# Reading a nanobody interface, substitution by substitution

The surface this nanobody covers is made of two helices and the loops beside them, where exposed leucine, valine and proline side chains lie among polar and charged neighbors. It belongs to 2-amino-4-hydroxy-6-hydroxymethyldihydropteridine pyrophosphokinase from a Marinimicrobia bacterium. Every structure here is modeled, and every verdict on binding is a prediction from those models, with nothing measured.

Target sequence: MTEPIQAFLSLGSNLGDPASQIHSALNKMRNHPLISVERLSALYRTEPVDAPGQSDFINCAVELFTDLNPESLLAVCLEIEEQSGRIRSGKKNAPRTLDIDIIFYGDVQLDTNTLRIPHPRYMNRRFVLEPLAEIAPNFICPDTGFTSAEALNRCGDRSRVELLESEVLA

Starting nanobody: EVQLVESGGGLVQAGGSLRLSCAASGSIVRYSWMGWYRQAPGKQRVVVASIFSIGLIEYSNSVKGRFTISRDNAKNTVYLQMNSLKPEDTAVYYCWLLDFLFDVYWGQGTQVTVSS

The two are predicted to dock like this:
Amino acid sequence: MTEPIQAFLSLGSNLGDPASQIHSALNKMRNHPLISVERLSALYRTEPVDAPGQSDFINCAVELFTDLNPESLLAVCLEIEEQSGRIRSGKKNAPRTLDIDIIFYGDVQLDTNTLRIPHPRYMNRRFVLEPLAEIAPNFICPDTGFTSAEALNRCGDRSRVELLESEVLA
Amino acid sequence: EVQLVESGGGLVQAGGSLRLSCAASGSIVRYSWMGWYRQAPGKQRVVVASIFSIGLIEYSNSVKGRFTISRDNAKNTVYLQMNSLKPEDTAVYYCWLLDFLFDVYWGQGTQVTVSS
């Protein structure tokens, strides 16, 4: 059996039924033959960052194992986003129904025109770090050497991130 | 409903070559990913190769450099060219495809046997 690579994603949605959008995305990931979803965080209600007038987001973190390389994993993420109703042509500045970000891909550090791993802003995003630290507090961030729990502790982002008591991802 | 028609399996001597093909028929489905798994006797099913619609290809380490996956979008067909075959490659090979709705379809499998 090949050695799949551990990856962490951040999912977010603030339109329609955000929890339903996130559940649908997770089911699609589970159906991909080269993706194994290992762990899911709870859902969090989060304050939109740099987006005045937008409603709160629902965010979660996903740990998965994959045989896909980083660009192929990105292609899957983009394809799932498109399925959730994002229209590329003819609409500008339309609110997104779903955002999927690759935060980590093993210990890879990658900076290309299309993809940066670790995600370039994760250290300053509490809505990424709080769900991540829930499911993988001891994961070593390859760019800093901090655990994800230490990264959360150092995070200067004071945006509201609130655990949703009544919803746990299956 | 999509039906997968596999061909190209059989018995071959070590060092030989086979080409598997798997054609999707029965619908006007557009596909994002196509690939191959294999299952050796008494073992779990494992990844062999996959291909996205344009240029993104994955191989397991055990077949890299020996196997080549390709696809023909006009025929909705995925191919696996298997060169330098070893007895360890003996398995049932399953094609799969993923449509744009992320529904997965599996072939029934084709036996590949590599004798020493």

Numbering is sequential along each chain and follows no antibody scheme. At the start, the binder's three variable loops, CDR1 to CDR3, all meet the target helix spanning Glu71 to Gln83. CDR3 and the framework also gather around the target's His32–Pro33–Leu34 loop. Each variant is made from, and compared with, the parent sequence, meaning the best design so far. Substitutions are always in the binder.

## Variant 1: L56F

Leu56 in CDR2 grazes the target's Glu71, Ser72 and Ala75. With phenylalanine there, the variant scores far below the parent sequence. No reliable binding pose emerges, perhaps because the rigid ring fits poorly beside the helix.

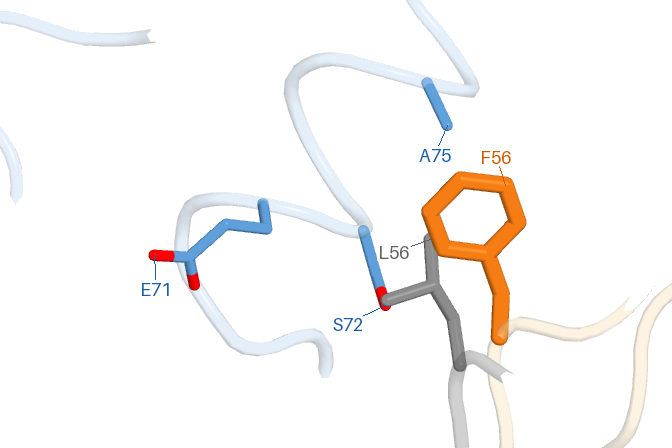
L56F near target Glu71, Ser72 and Ala75, with the old side chain gray, the new one orange and target residues blue. Each close-up shows one of several predicted models, with close polar atoms joined by dashes; the text goes by what most predictions agree on, which may be fewer bonds.

## Variant 2: L56K

The same leucine, lightly touching the target helix, becomes a positively charged lysine. Predicted affinity decreases sharply, and the complex cannot be modeled with confidence. The nearby negative charge of target Glu71 is apparently not enough to make lysine fit.

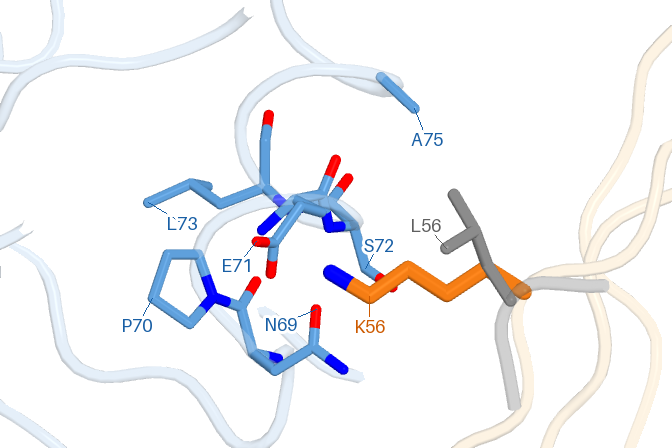
L56K overlaid on the parent pose, near target Glu71, Ser72 and Ala75.

## Variant 3: W96Y, L98M, F102D, V104Y

In CDR3, Trp96, Leu98 and Val104 cover the target's His32–Leu34 loop, while Phe102 rests against target Lys28, Val76, Glu79 and Ile80. Replacing all four is predicted to be very harmful. The pose becomes uncertain. Putting aspartate against valine and isoleucine is a plausible cost, though no single substitution can be blamed.

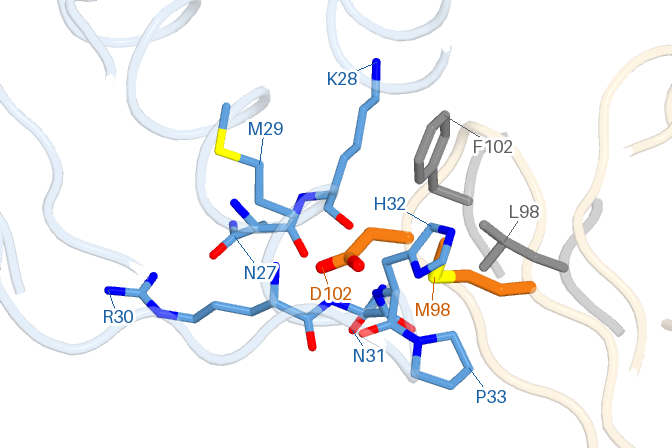
F102D and L98M overlaid on the parent pose, near target Lys28, Asn31, His32 and Pro33.

## Variant 4: E58Y

Glu58 in CDR2 lies against target Leu68 and hydrogen-bonds to target Ser72 and Asn69, including the latter's backbone. The tyrosine variant is a much poorer predicted binder.

Tyr58 contacts target Asp67 and makes none of those bonds. Binder Phe52 gains contact with target Glu79, but binder Phe100 loses its backbone bond to target Gln83. A bulky phenol probably cannot replace a carboxylate that accepts hydrogen bonds from several directions.

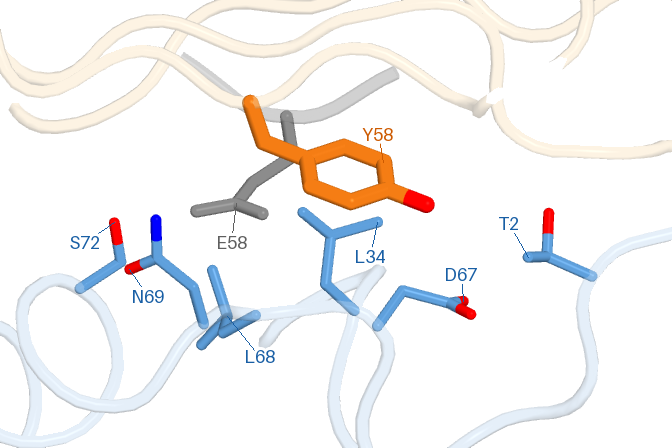
E58Y beside target Asp67, Leu68, Asn69 and Ser72.

## Variant 5: W33A, E58W, L98W, F100N

Trp33 in CDR1 spans target His32, Leu68, Ser72 and Val76. Binder Glu58 bonds to target Asn69 and Ser72, Leu98 touches target His32, and Phe100's backbone bonds to target Gln83. The combination scores far below the parent sequence and has no dependable pose. Removing a central ring while adding two elsewhere may spoil the fit, but the effects cannot be separated.

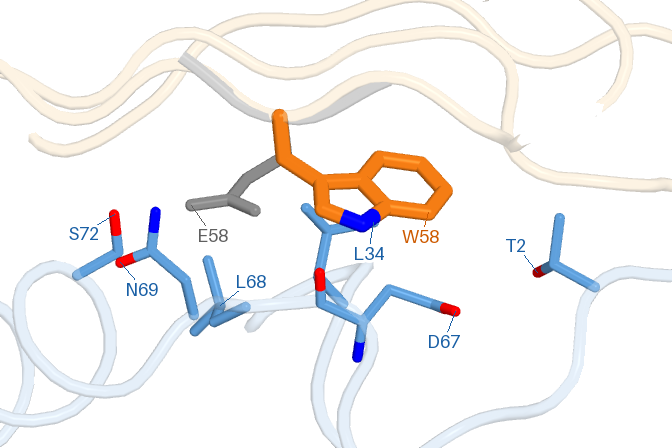
E58W overlaid on the parent pose, near target Leu68, Asn69 and Ser72.

## Variant 6: S32H, L56S, E58S, F102E

Ser32 in CDR1 hydrogen-bonds to target Glu79. It changes along with the binder's peripheral Leu56, hydrogen-bonding Glu58 and helix-bridging Phe102. Predicted affinity decreases greatly, with no trustworthy model of the complex. Losing the carboxylate at 58 and placing one at 102, near target Glu79, could both contribute.

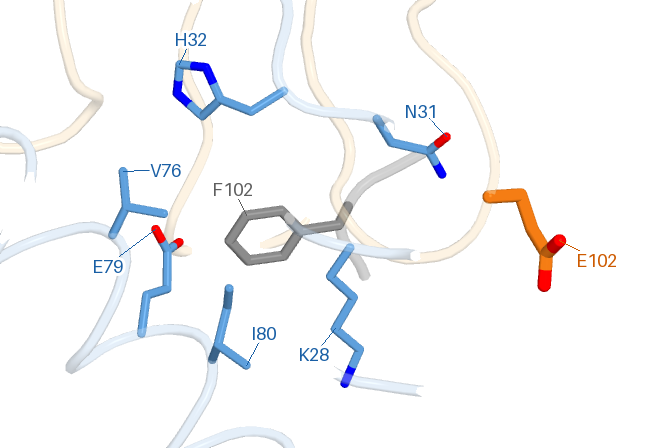
F102E overlaid on the parent pose, near target Lys28, Val76, Glu79 and Ile80.

## Variant 7: E58D

Binder Glu58, bonded to target Asn69 and Ser72, is shortened by one carbon while keeping its charge. Predicted affinity increases, and this becomes the parent sequence.

Asp58 retains the hydrogen bonds and the contact with target Leu68. Elsewhere, binder Phe52 meets target Glu79, Leu98 reaches target Asn31, and framework Asn61 bonds to target Thr2. The shorter side chain may make the same bonds with less flexibility to give up.

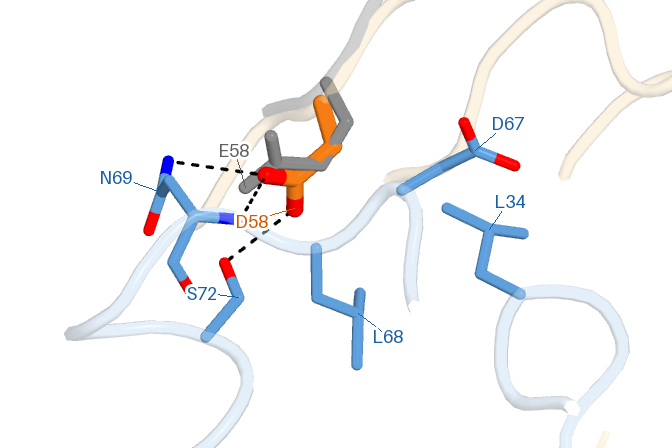
E58D beside target Leu68, Asn69 and Ser72.

## Variant 8: D58G, L98G, L101Y, F102L

Glycines replace binder Asp58, bonded to target Asn69 and Ser72, and Leu98, which touches target Asn31 and His32. In CDR3, Leu101 skims target Lys28 and Gln83, and Phe102 bridges the helices. The set is predicted to be very harmful, leaving the binder's placement unresolved. The glycines may cost contacts and loosen the backbone, though neither is tested alone.

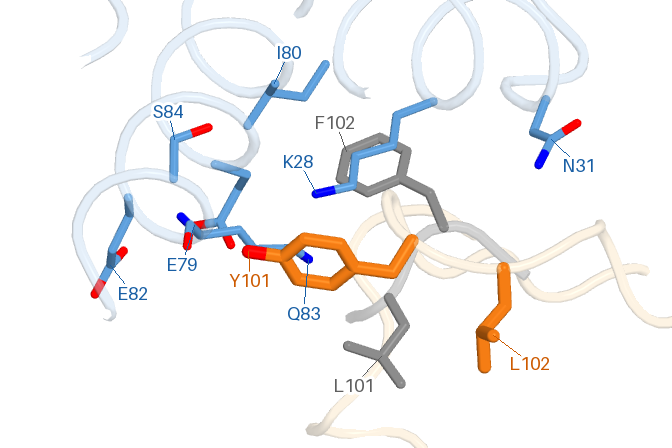
F102L and L101Y overlaid on the parent pose, near target Lys28, Ile80 and Gln83.

## Variant 9: F52D, I57V, L98V, F102Y

In CDR2, Phe52 leans on target Glu79 and Ile57 brushes target Asn69. In CDR3, Leu98 meets target Asn31 and His32, and Phe102 covers target Val76 and Ile80. This variant scores far below the parent sequence and yields no convincing pose. Repulsion between binder Asp52 and target Glu79 is one possible cause among several.

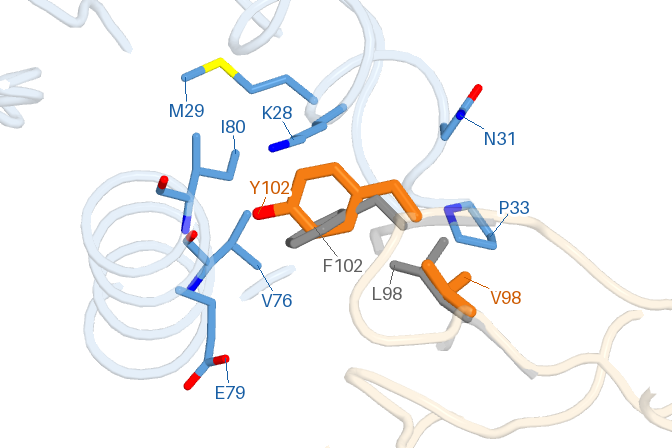
F102Y and L98V overlaid on the parent pose, near target Asn31, Pro33, Val76 and Ile80.

## Variant 10: S50G

Ser50 in CDR2 sits against target Leu34. Removing its side chain makes a much poorer predicted binder. Gly50 hardly reaches that leucine, and binder Trp33 loses contact with target Ala75. In this sequence, serine may help support neighboring side chains, although the contact changes look small for such a drop.

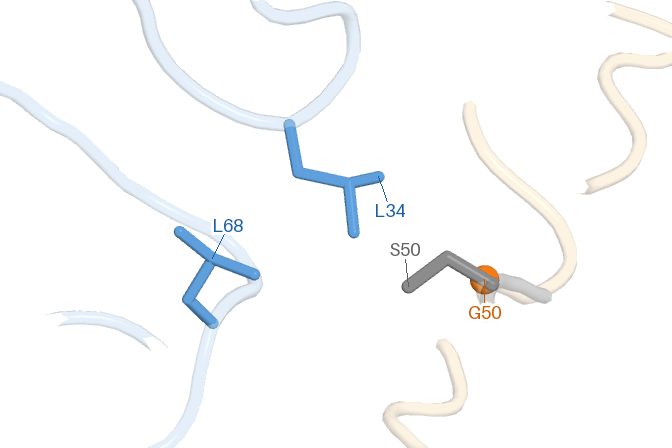
S50G beside target Leu34 and Leu68.

## Variant 11: L56V

Binder Leu56, just within reach of target Glu71, Ser72 and Ala75, becomes the shorter valine. Predicted affinity decreases steeply. Val56 settles against target Ser72, and the binder adds contacts with target Asp67 and Asn69, but Ser50 leaves target Leu34 and Leu98 leaves target Asn31. Even a conservative change at the edge may shift packing across the interface.

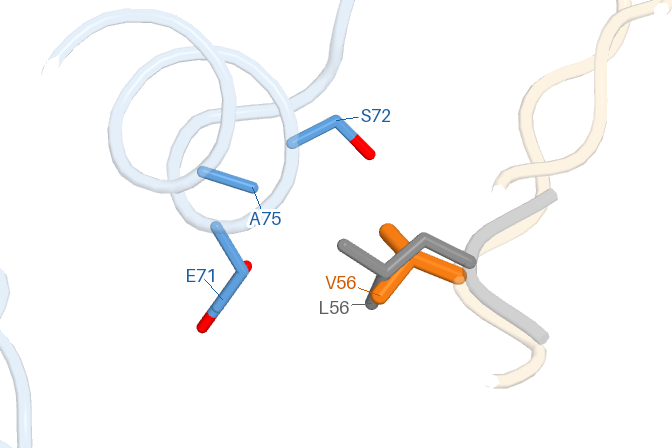
L56V beside target Glu71, Ser72 and Ala75.

## Variant 12: L98I

Leu98 in CDR3, touching target Asn31 and His32, becomes its isomer isoleucine. The substitution is predicted to be very harmful. Ile98 contacts target His32 and Pro33, binder Val104 picks up target Asn31, and Phe52 loses target Glu79. Branching closer to the backbone probably suits this loop less well.

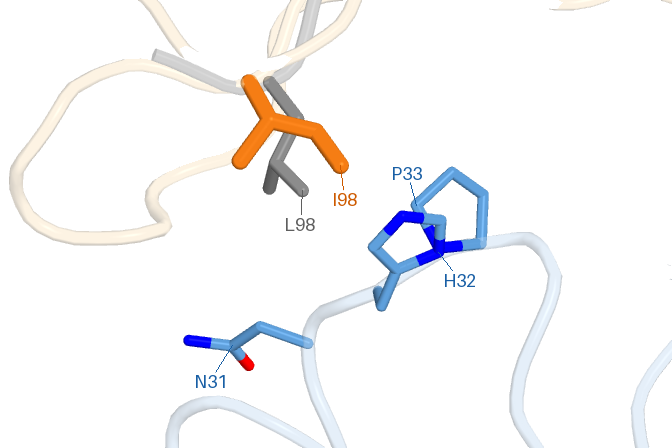
L98I beside target Asn31, His32 and Pro33.

## Variant 13: W33S

Binder Trp33 now covers target His32, Leu68, Ser72, Ala75 and Val76. With serine in its place, the variant scores below the parent sequence.

Ser33 only grazes target His32. The framework gains contacts and binder Ser32 bonds to target Glu79, but CDR2 loses packing against target Leu34, Leu68 and Glu79. Serine seems too small to fill the space the ring leaves.

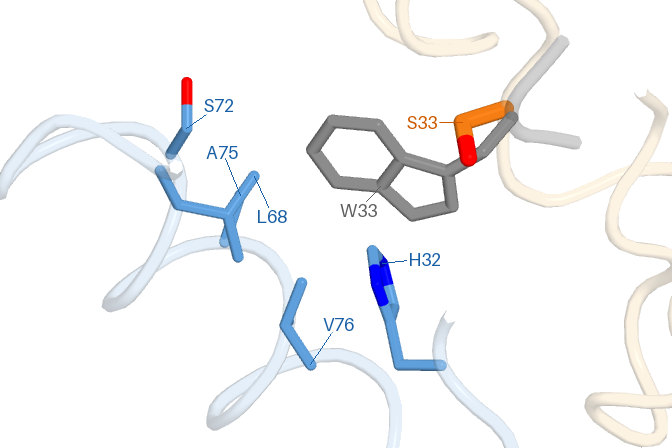
W33S among target His32, Leu68, Ser72, Ala75 and Val76.

## Variant 14: Y31S

Tyr31 in CDR1 makes glancing contact with target Glu79. The serine variant is a better predicted binder and becomes the parent sequence.

Ser31 has no lasting target contact. Its neighbor Ser32 bonds to target Glu79, while binder Trp33 loses target Ala75. Removing a little-used ring may let CDR1 settle more favorably, so the benefit looks indirect.

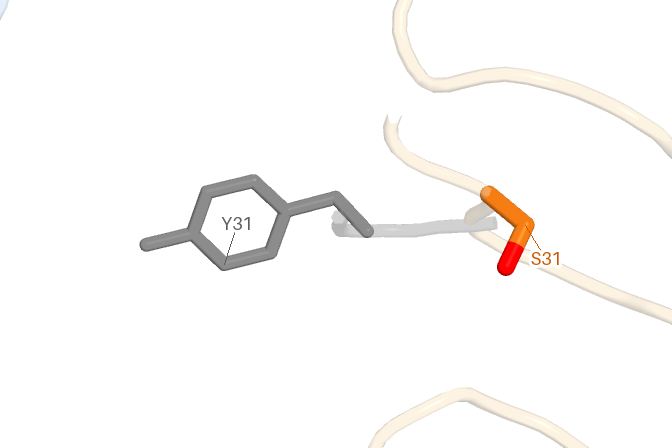
Y31S with the old binder overlaid on the new pose and no target residue close enough to draw.

## Variant 15: F102R

Binder Phe102 nestles among target Lys28, Val76, Glu79 and Ile80, with its backbone bonded to target Asn31. With arginine there, predicted affinity decreases sharply and no credible pose remains. This site probably prefers a nonpolar ring, which fits the earlier combinations that replaced it.

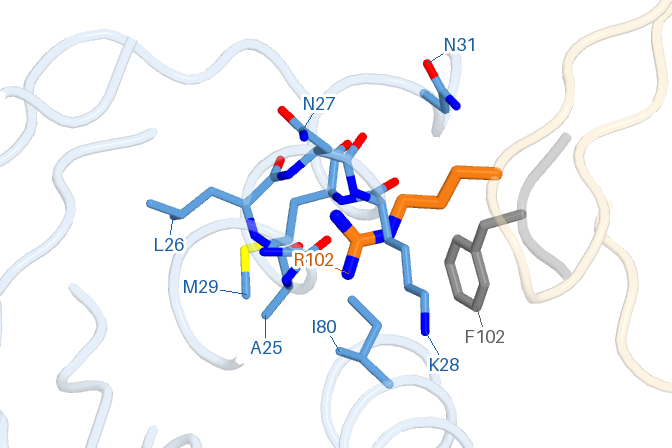
F102R overlaid on the parent pose, near target Lys28, Asn31 and Ile80.

## Variant 16: I28N, S50G, F52S, S53R

Neither Ile28 in CDR1 nor Ser53 in CDR2 consistently touches the target. Binder Ser50 meets target Leu34, and Phe52 lies on target Ala75 and Glu79. The variant scores above the parent sequence, and all four substitutions are carried forward.

Arg53 forms a salt bridge with target Glu79. Asn28 and Ser52 make no stable contact, and Gly50 only brushes target Leu34. Binder Leu98 gains target Pro33 as framework Trp106 loses it, and Ser32 gives up its bond to target Glu79. The salt bridge is an attractive explanation, but it is not isolated. S50G, predicted to be very harmful alone, evidently can be accommodated in this setting.

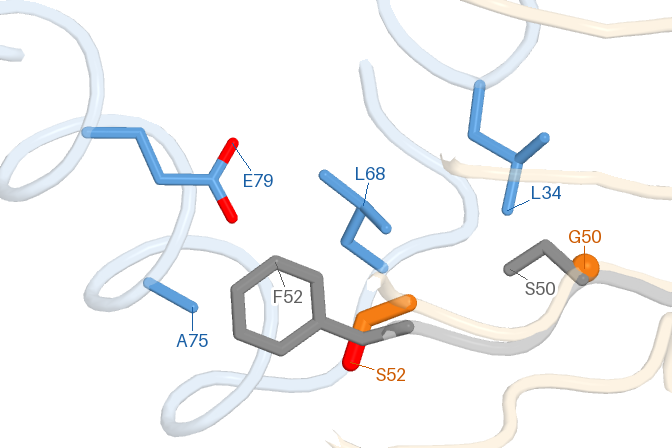
S50G and F52S near target Leu34, Leu68, Ala75 and Glu79.

## Variant 17: L56S

Binder Leu56 now rests against target Glu71. Changing it to serine is predicted to be harmful. Ser56 loses that packing and only skims target Ser72. With aromatic, charged and shorter replacements all scoring below their parents, leucine's particular reach and shape seem to matter.

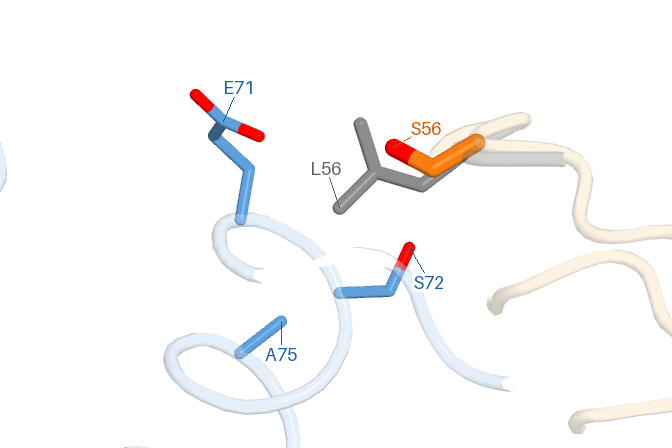
L56S beside target Glu71, Ser72 and Ala75.

## Variant 18: V104D

Val104 in CDR3 lightly touches target Asn31 and Pro33. The aspartate variant is a far poorer predicted binder, with no well-defined pose. A charge beside the proline ring may lose contact with water without finding a partner.

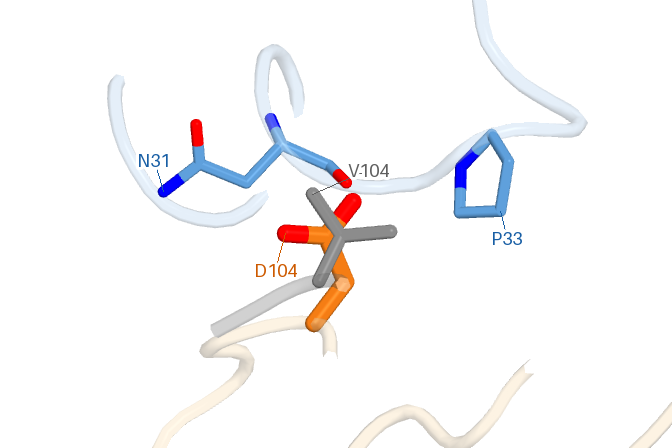
V104D overlaid on the parent pose, near target Asn31 and Pro33.

## The resulting design

The best design is variant 16, which carries I28N, Y31S, S50G, F52S, S53R and E58D. It scores far above the starting nanobody, and its interface is modeled with confidence.

Final sequence: EVQLVESGGGLVQAGGSLRLSCAASGSNVRSSWMGWYRQAPGKQRVVVAGISRIGLIDYSNSVKGRFTISRDNAKNTVYLQMNSLKPEDTAVYYCWLLDFLFDVYWGQGTQVTVSS

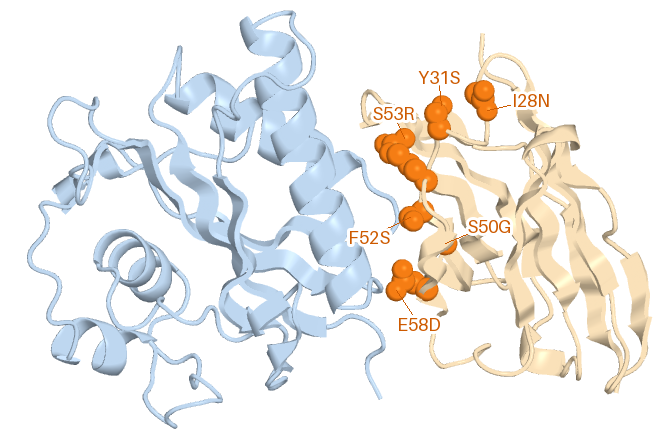
The final complex, with the target pale blue, the binder pale orange and side chains that differ from the start as orange spheres.

## What this target wants from a binder

The predictions favor a nonpolar core: tryptophan at binder position 33 over target His32, Leu68 and Val76, phenylalanine at 102 between the helices, and leucine at 98 along target Asn31 to Pro33. Binder Tyr37, Val47 and Trp96 complete the cover of target Pro33 and Leu34, though none is tested alone.

Around that core, they favor a short acid at binder position 58, bonding to target Asn69 and Ser72, and leucine at 56 beside target Glu71. Arginine at 53 pairs with target Glu79, with support only as part of a combination that includes small residues at 50 and 52. At binder position 31, serine is preferred to tyrosine.

The predictions argue against charge at binder position 102, an acid at 104, an aromatic ring at 58, shrinking Trp33, or introducing Gly50 by itself. Even swapping Leu56 for valine or Leu98 for isoleucine is predicted to be very harmful, so this surface appears to select for side-chain shape as well as hydrophobicity.